The target is a restriction endonuclease type IV Mrr domain-containing protein from Halobacteria, possibly just one domain of it.

Target sequence: MSTQAKAGEMLVGAYHKFIGDCDFVTYQKTSLDTQTEVDVVGVDLDGEQEIYACEVVTHLGGMGYGSYQENRDRLERKFKRAEKLVTTEYDTAGTYTFQLWSLNTPKGLVTPLSELADEFEDDTGYELELVMNDDYTERIQDLRDLASSKNAQTNDLAFRFLQIFENLS

Starting nanobody, numbered sequentially along the chain: EVQLVESGGGLVQAGESLRLSCAASGSTSSIIIYGWYRQPPGKQREGVAAIKSNGGTFYAESVKGRFAISKANAKNTVYLQMNSLRPEDTAVYYCKVWEIDGSYWGQGTQVTVSS

The two are predicted to dock like this:
Amino acid sequence: MSTQAKAGEMLVGAYHKFIGDCDFVTYQKTSLDTQTEVDVVGVDLDGEQEIYACEVVTHLGGMGYGSYQENRDRLERKFKRAEKLVTTEYDTAGTYTFQLWSLNTPKGLVTPLSELADEFEDDTGYELELVMNDDYTERIQDLRDLASSKNAQTNDLAFRFLQIFENLS
Amino acid sequence: EVQLVESGGGLVQAGESLRLSCAASGSTSSIIIYGWYRQPPGKQREGVAAIKSNGGTFYAESVKGRFAISKANAKNTVYLQMNSLRPEDTAVYYCKVWEIDGSYWGQGTQVTVSS
């Protein structure tokens, strides 16, 4: 059902923890006020205090999600609610960055999502970063490279799993 | 300059509780965030919890619901209440404070949780 989404959330969380140097990562952040769930929240307390609010999908635009317009509208609503949630919960942060992480995004959605990201930034003043397809793969490859070179153990399950996999040969 | 002194570490059994304290002294009026980090044996230092001057809190997922950070503004002291301790919570626990232009670390206090 949603097993891949949970695994994908842990992978994105490990990216923020180990590549992004976030001090804290929270999964499935909810608020009664917004009646929404943000898949991953990364918190970097150094410098300007940055908050990353991430939506994570493995396959965008699949059979259960309707048309490209319906997918775009659903994501717009999710990011509008995420913006309210994180700016309320983390009201003294210096900056907020919103992210879509999608392993597989159909070409027909790329332009509508780029337009959504522009509109979101115009409306809120915050970046909506699209980490899709090759961008997703490149960032996860950076995480894999780190896991391959880093021998120290960690309590992060996803990063530890990558360390084990990268040492199989 | 800010000086940090941690206390409250020790040896406990799994399932028990400990409360760590970190007293800040010196130029403390510029502190905007207090936090706790830990370094388990043979592992990298990791964030545990933080609290902002306005009371907002952050927690590592592994400690959420078990640990609670709080502060006493009048004493310039931050606390970490650690409940339902597990052997994997064994670590040196460090206090850290943030100012606008930098941060300061304590020297650490050992917490050992035996099974």
């Amino acid at each position: 059902m949603s097993t891949q989404a949970k695994a994908g959330e842990m992978l994105v969380g490990a990216y923020h923890k180990f590549i992004g140097d976030c001090d804290f990562v929270t999964y499935q952040k909810t608020s009664l006020d917004t009646q929404t769930e943000v898949d991953v929240v990364g918190v970097d307390l150094d410098g300007e205090q940055e908050i990353y609010a991430c939506e994570v999908v493995t396959h965008l635009g699949g059979m259960g999600y309707g048309s490209y317009q319906e997918n775009r509208d659903r994501l717009e609503r999710k990011f509008k609610r995420a913006e309210k949630l994180v700016t309320t919960e983390y009201d003294t942060a210096g900056t907020y960055t919103f992210q879509l992480w999608s392993l597989n995004t159909p070409k027909g959605l790329v332009t509508p999502l780029s337009e959504l990201a522009d509109e979101f930034e115009d409306d809120t003043g915050y970046e909506l970063e699209l980490v899709m397809n090759d961008d997703y793969t490149e960032r996860i490859q950076d995480l894999r490279d780190l896991a391959s070179s880093k021998n120290a153990q960690t309590n992060d399950l996803a990063f530890r799993f990558l360390q084990i996999f990268e040492n199989l040969s | 300059e800010v000086q940090l002194v941690e206390s409250g570490g020790g040896l406990v059994q799994a399932g028990e509780s400990l409360r760590l304290s970190c007293a800040a002294s010196g130029s403390t009026s510029s502190i905007i965030i207090y936090g706790w980090y830990r370094q388990p044996p043979g592992k990298q230092r990791e964030g545990v919890a933080a609290i902002k001057s306005n009371g907002g809190t952050f927690y590592a997922e592994s400690v959420k619901g078990r640990f609670a950070i709080s502060k006493a503004n009048a004493k310039n002291t931050v606390y970490l209440q650690m409940n339902s301790l597990r052997p994997e919570d064994t670590a040196v626990y460090y206090c850290k404070v943030w100012e606008i232009d930098g941060s300061y670390w304590g020297q650490g206090t050992q917490v050992t949780v035996s099974s």

Every structure and outcome here is computed, and none has been measured.

What does F58N do in the binder's CDR2, where Phe58 rests against the target's Phe24, Val43, Leu45 and Tyr90?

Result: The variant is far inferior to the starting design by the score. No reliable pose emerges, so its contacts are unknown. A small polar amide is probably a poor partner for this hydrophobic patch.

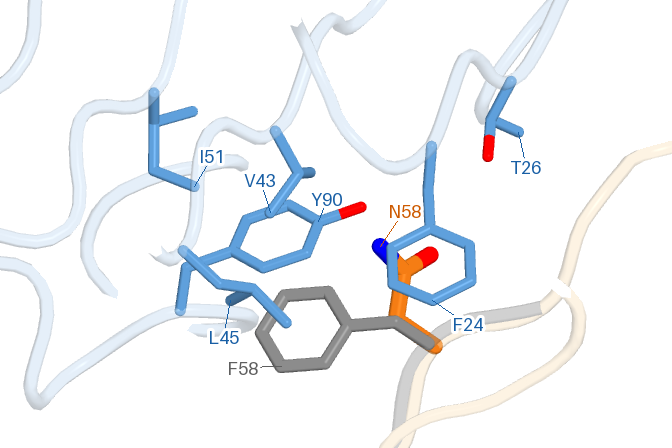
F58N, laid onto the earlier pose near Phe24, Val43, Leu45 and Tyr90, with the old side chain gray, the new one orange and target residues blue. Each close-up shows one of several predicted models, with close polar atoms joined by dashes; a bond that most other predictions lack is treated as absent in the text.

How does I33Y fare in CDR1, where Ile33 touches the target's Leu45 and Gln49?

Result: By the score, this variant is superior, and it becomes the incumbent. Tyr33 keeps both contacts and adds a hydrogen bond to Gln49, which suggests the site rewards a side chain offering both packing and polarity. Contacts also shift elsewhere, with the binder's Lys96 gaining a salt bridge to the target's Asp23.

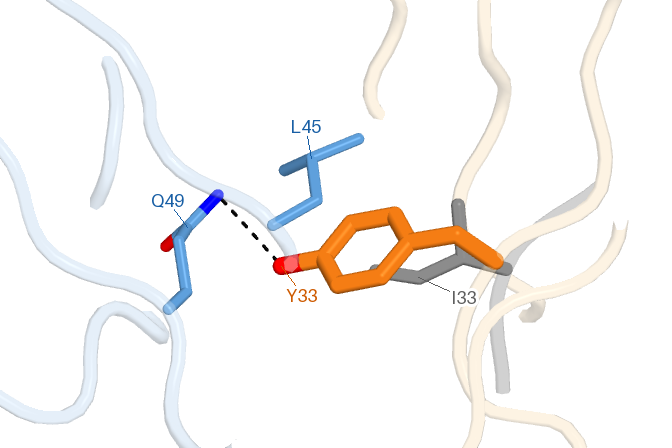
I33Y beside the target's Leu45 and Gln49.

What follows from F58P, which replaces the ring lying on the target's Phe24, Val43, Leu45 and Tyr90?

Result: It is far inferior to the incumbent. Pro58 reaches only Phe24. Proline is probably too short to cover the patch, and it may also distort the backbone.

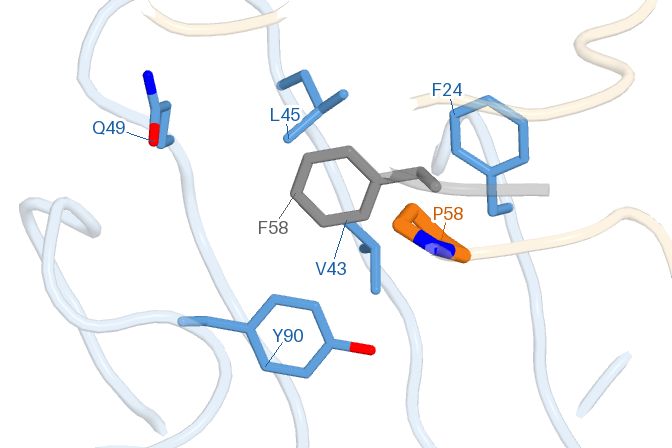
F58P near the target's Phe24, Val43, Leu45 and Tyr90.

In CDR3, Trp98 touches the target's Asp23, Leu45 and Asp46 and hydrogen-bonds to Asp46. What comes of W98F?

Result: The score puts it far below the incumbent. Phe98 retains only Leu45. It lacks both tryptophan's breadth and the ring NH that can donate to a carboxylate, and either loss could matter.

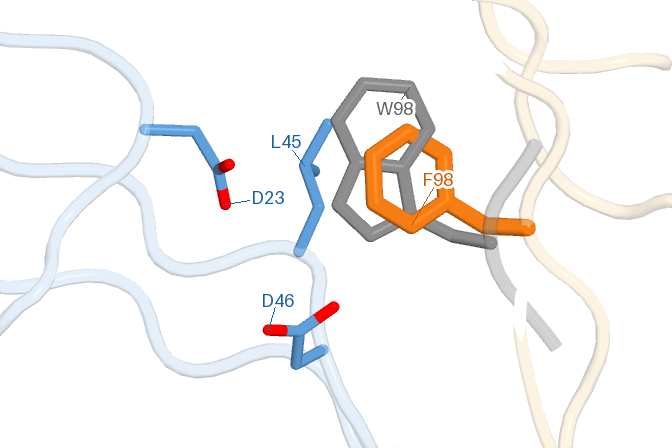
W98F with the target's Asp23, Leu45 and Asp46.

Ile32 in CDR1 has no consistent contact with the target. What does I32Y change?

Result: This variant is inferior by the score. Tyr32 lies against the target's Gly47 and hydrogen-bonds to its backbone. These added contacts do not explain the decline.

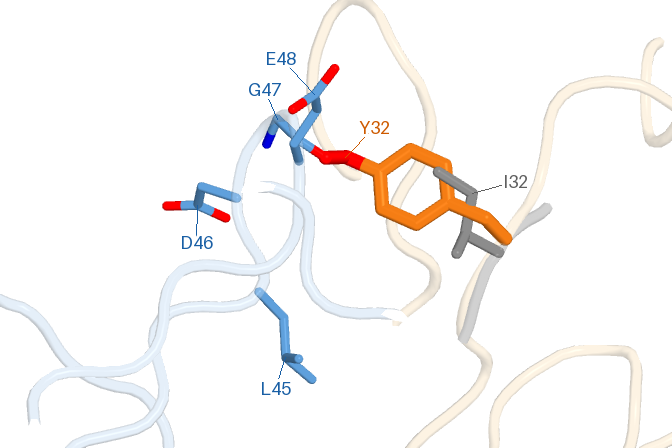
I32Y beside the target's loop from Leu45 to Glu48.

What about Y33H, given that the binder's Tyr33 touches the target's Leu45 and hydrogen-bonds to Gln49?

Result: The two are about level, and the incumbent stays. His33 contacts only Leu45, while the binder's Lys52 takes up a hydrogen bond to Gln49, perhaps compensating for the one lost.

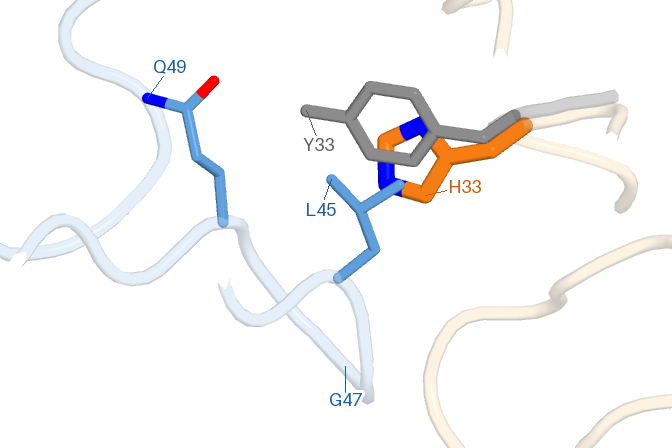
Y33H near the target's Leu45, Gly47 and Gln49.

Lys52 in CDR2 leans on the target's Thr92 and hydrogen-bonds to it. What is the effect of K52F?

Result: The variant is superior by the score and takes over as incumbent, carrying I33Y with it. Phe52 settles against the target's Leu45, Ile51, Tyr90 and Asp91, a largely nonpolar surface that plausibly suits a ring better than a charged amine. The binder's Tyr33 also gains contact with Thr92 and a hydrogen bond to the target's Ala93 backbone.

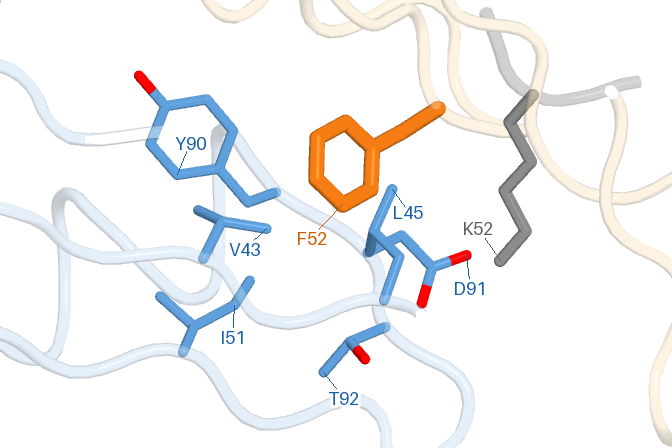
K52F among the target's Leu45, Ile51, Tyr90, Asp91 and Thr92.

How does N54S compare, where CDR2's Asn54 touches the target's Asp91 and hydrogen-bonds to the Thr88 backbone?

Result: It proves inferior to the incumbent. Ser54 bonds instead to the backbone of the target's Glu89 and Asp91, while the binder's Lys43 loses the target's Gln153 and Asn155. The shorter side chain may draw CDR2 closer at the expense of framework contacts.

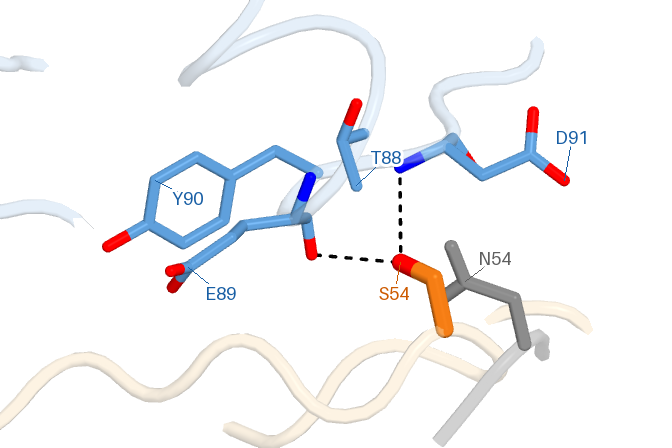
N54S along the target's Thr88 to Asp91.

The binder's Tyr33 now touches the target's Leu45, Gln49 and Thr92, with hydrogen bonds to the last two and the Ala93 backbone. What happens with Y33A?

Result: The score ranks this variant as inferior. Ala33 only grazes Leu45. A methyl group apparently offers too little reach for either packing or polar contact here.

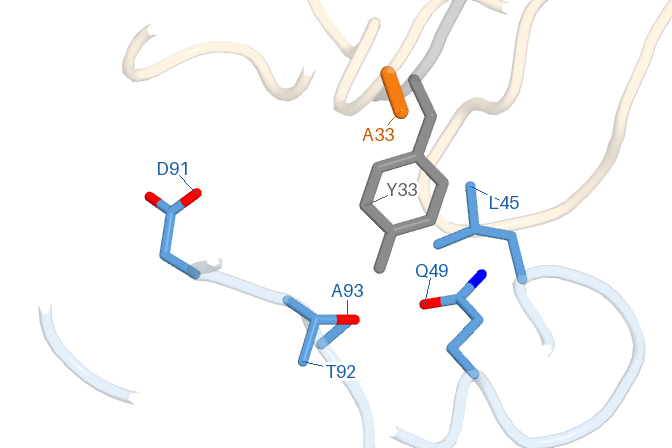
Y33A facing the target's Leu45, Gln49, Thr92 and Ala93.

And Y33Q, which puts an amide in place of that same tyrosine between the target's Leu45, Gln49, Thr92 and Ala93?

Result: It roughly ties the incumbent, so Tyr33 remains. Gln33 rests on Leu45 and hydrogen-bonds to Gln49 and the target's Asp91 backbone. Together with histidine and alanine, this suggests that size and polar capacity matter more than an aromatic ring.

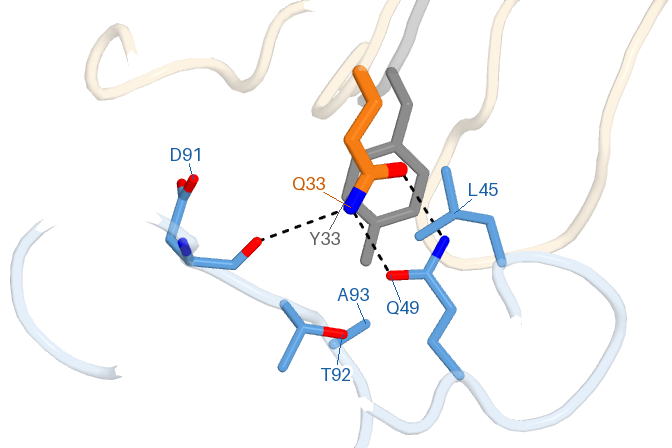
Y33Q near the target's Leu45, Gln49, Asp91 and Thr92.

The binder's Phe58 now contacts the target's Phe24, Val25, Thr26, Val41, Val43 and Tyr90. Where does F58Y lead?

Result: To a variant far inferior by the score. Tyr58 keeps Phe24, Val43 and Tyr90 but leaves the others, touching the target's Ile51 and hydrogen-bonding to Gln49. The binder's Tyr33 loses its bonds to Gln49 and Thr92. The hydroxyl seems to redirect the ring and compete for a neighbor's partner.

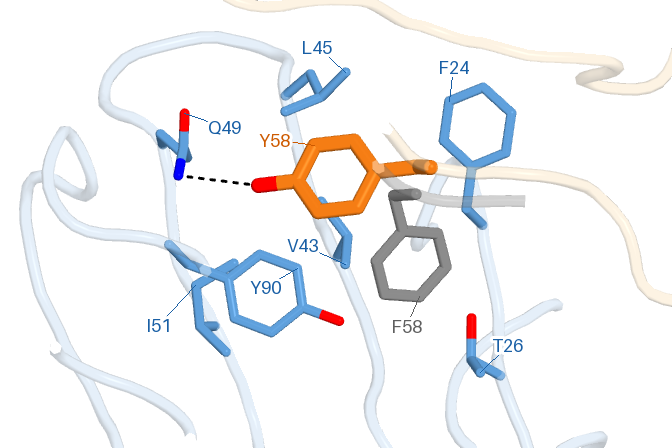
F58Y among the target's Phe24, Val43, Gln49, Ile51 and Tyr90.

What does F52Y do where the binder's Phe52 meets the target's Leu45, Ile51, Tyr90 and Asp91?

Result: Against the incumbent, it is far inferior. Tyr52 keeps Ile51 and Tyr90 and reaches the target's Thr92, but loses Leu45 and Asp91. Its hydroxyl finds no hydrogen-bond partner on the target, so burying it is probably costly.

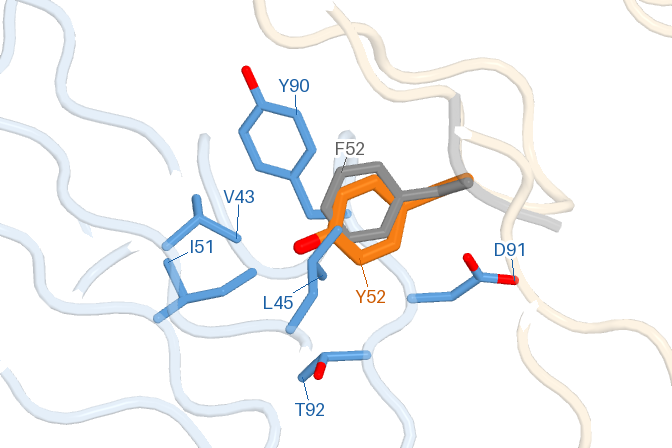
F52Y with the target's Leu45, Ile51, Tyr90 and Thr92.

Ser53 in CDR2 hydrogen-bonds to the target's Asp91. How does S53V turn out?

Result: By the score it is far inferior. Val53 makes no lasting contact with the target. The likely cost is the hydroxyl, since valine's side chain cannot donate a hydrogen bond to aspartate.

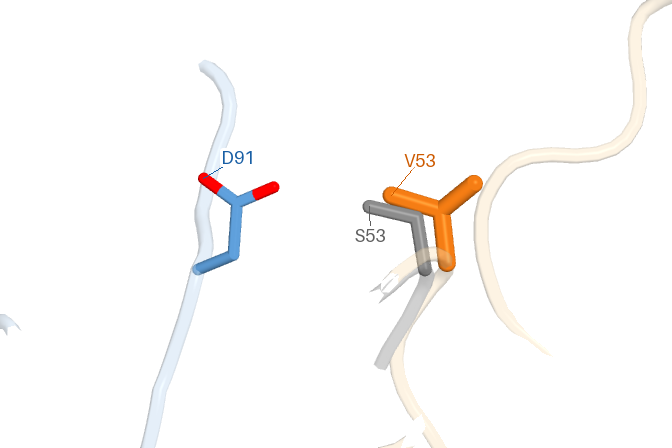
S53V opposite the target's Asp91.

What comes of F58I, exchanging the ring on the target's Phe24, Val25, Thr26, Val41, Val43 and Tyr90 for a branched chain?

Result: This variant is superior by the score and becomes the incumbent. Ile58 keeps Phe24, Thr26, Val43 and Tyr90, and the backbones of the binder's Ser53 and Thr57 gain hydrogen bonds to the target's Asp91 and Tyr90, respectively. Isoleucine is nonpolar, unlike asparagine or tyrosine's hydroxyl, and reaches farther than proline. Being smaller than phenylalanine, it may let CDR2 sit closer.

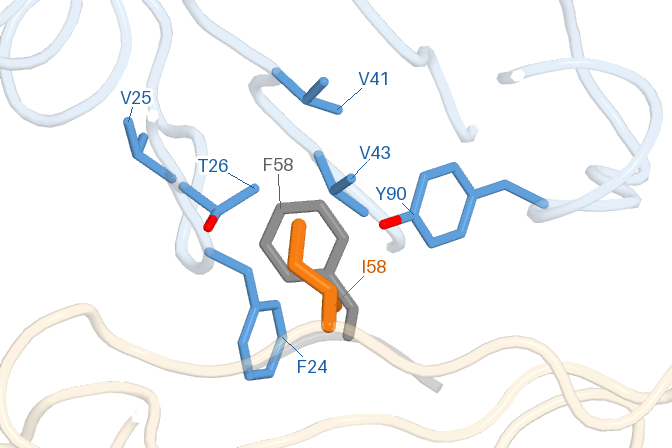
F58I against the target's Phe24, Thr26, Val43 and Tyr90.

Lys96 in CDR3 forms a salt bridge with the target's Asp46. What is the effect of K96I?

Result: The variant is far inferior to the incumbent. Ile96 has no stable target contact, and the binder's Ser53 and Asn54 lose backbone hydrogen bonds to the target's Asp91. Removing the positive charge from an acidic neighborhood is the likely cause.

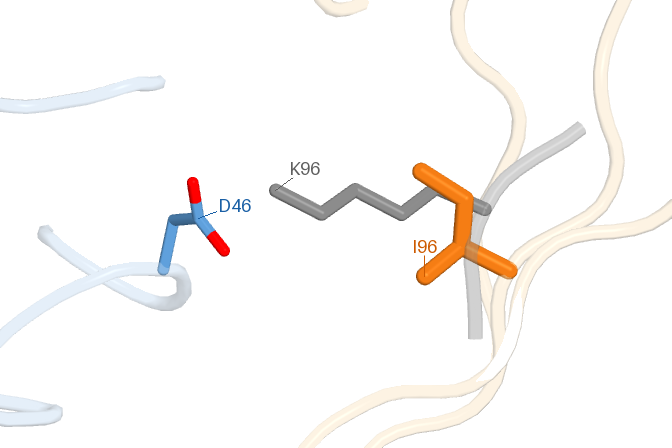
K96I opposite the target's Asp46.

The best design overall carries I33Y, K52F and F58I. It is far superior to the start by the score, and its interface is predicted with confidence.

Final sequence: EVQLVESGGGLVQAGESLRLSCAASGSTSSIIYYGWYRQPPGKQREGVAAIFSNGGTIYAESVKGRFAISKANAKNTVYLQMNSLRPEDTAVYYCKVWEIDGSYWGQGTQVTVSS

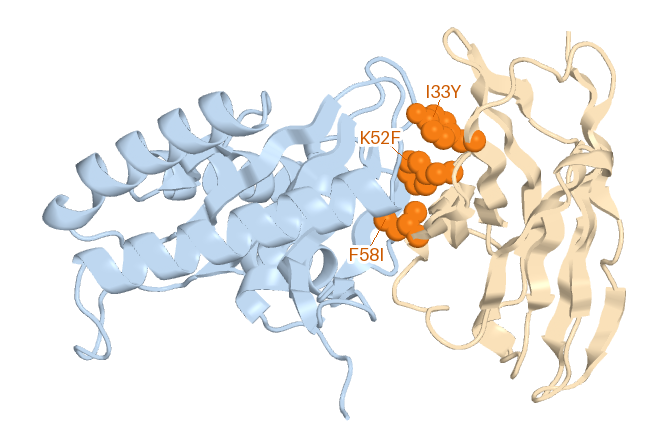
The final complex, with the target pale blue, the binder pale orange and the changed side chains as orange spheres.

What does this target want from a binder?

The predictions favor nonpolar side chains on the patch formed by the target's Phe24, Val43, Leu45, Ile51 and Tyr90, with phenylalanine at binder position 52 and isoleucine at 58. Position 33 suits a sizeable side chain that can touch Leu45 and offer hydrogen bonds, whether tyrosine, glutamine or histidine.

Around that patch, the predictions favor keeping the binder's Lys96 and Trp98 against the target's Asp46, and its Ser53 and Asn54 against Asp91. The framework adds modelled hydrogen bonds, untested by replacement, including Tyr37 to the target's Asp23 and Lys43 and Glu46 to its Asn155.

The binder replacements to avoid are tyrosine at 32, 52 or 58, asparagine or proline at 58, alanine at 33, serine at 54, and those that strip the donor or charge from 53, 96 or 98. A new hydrogen bond does not by itself ensure better predicted binding.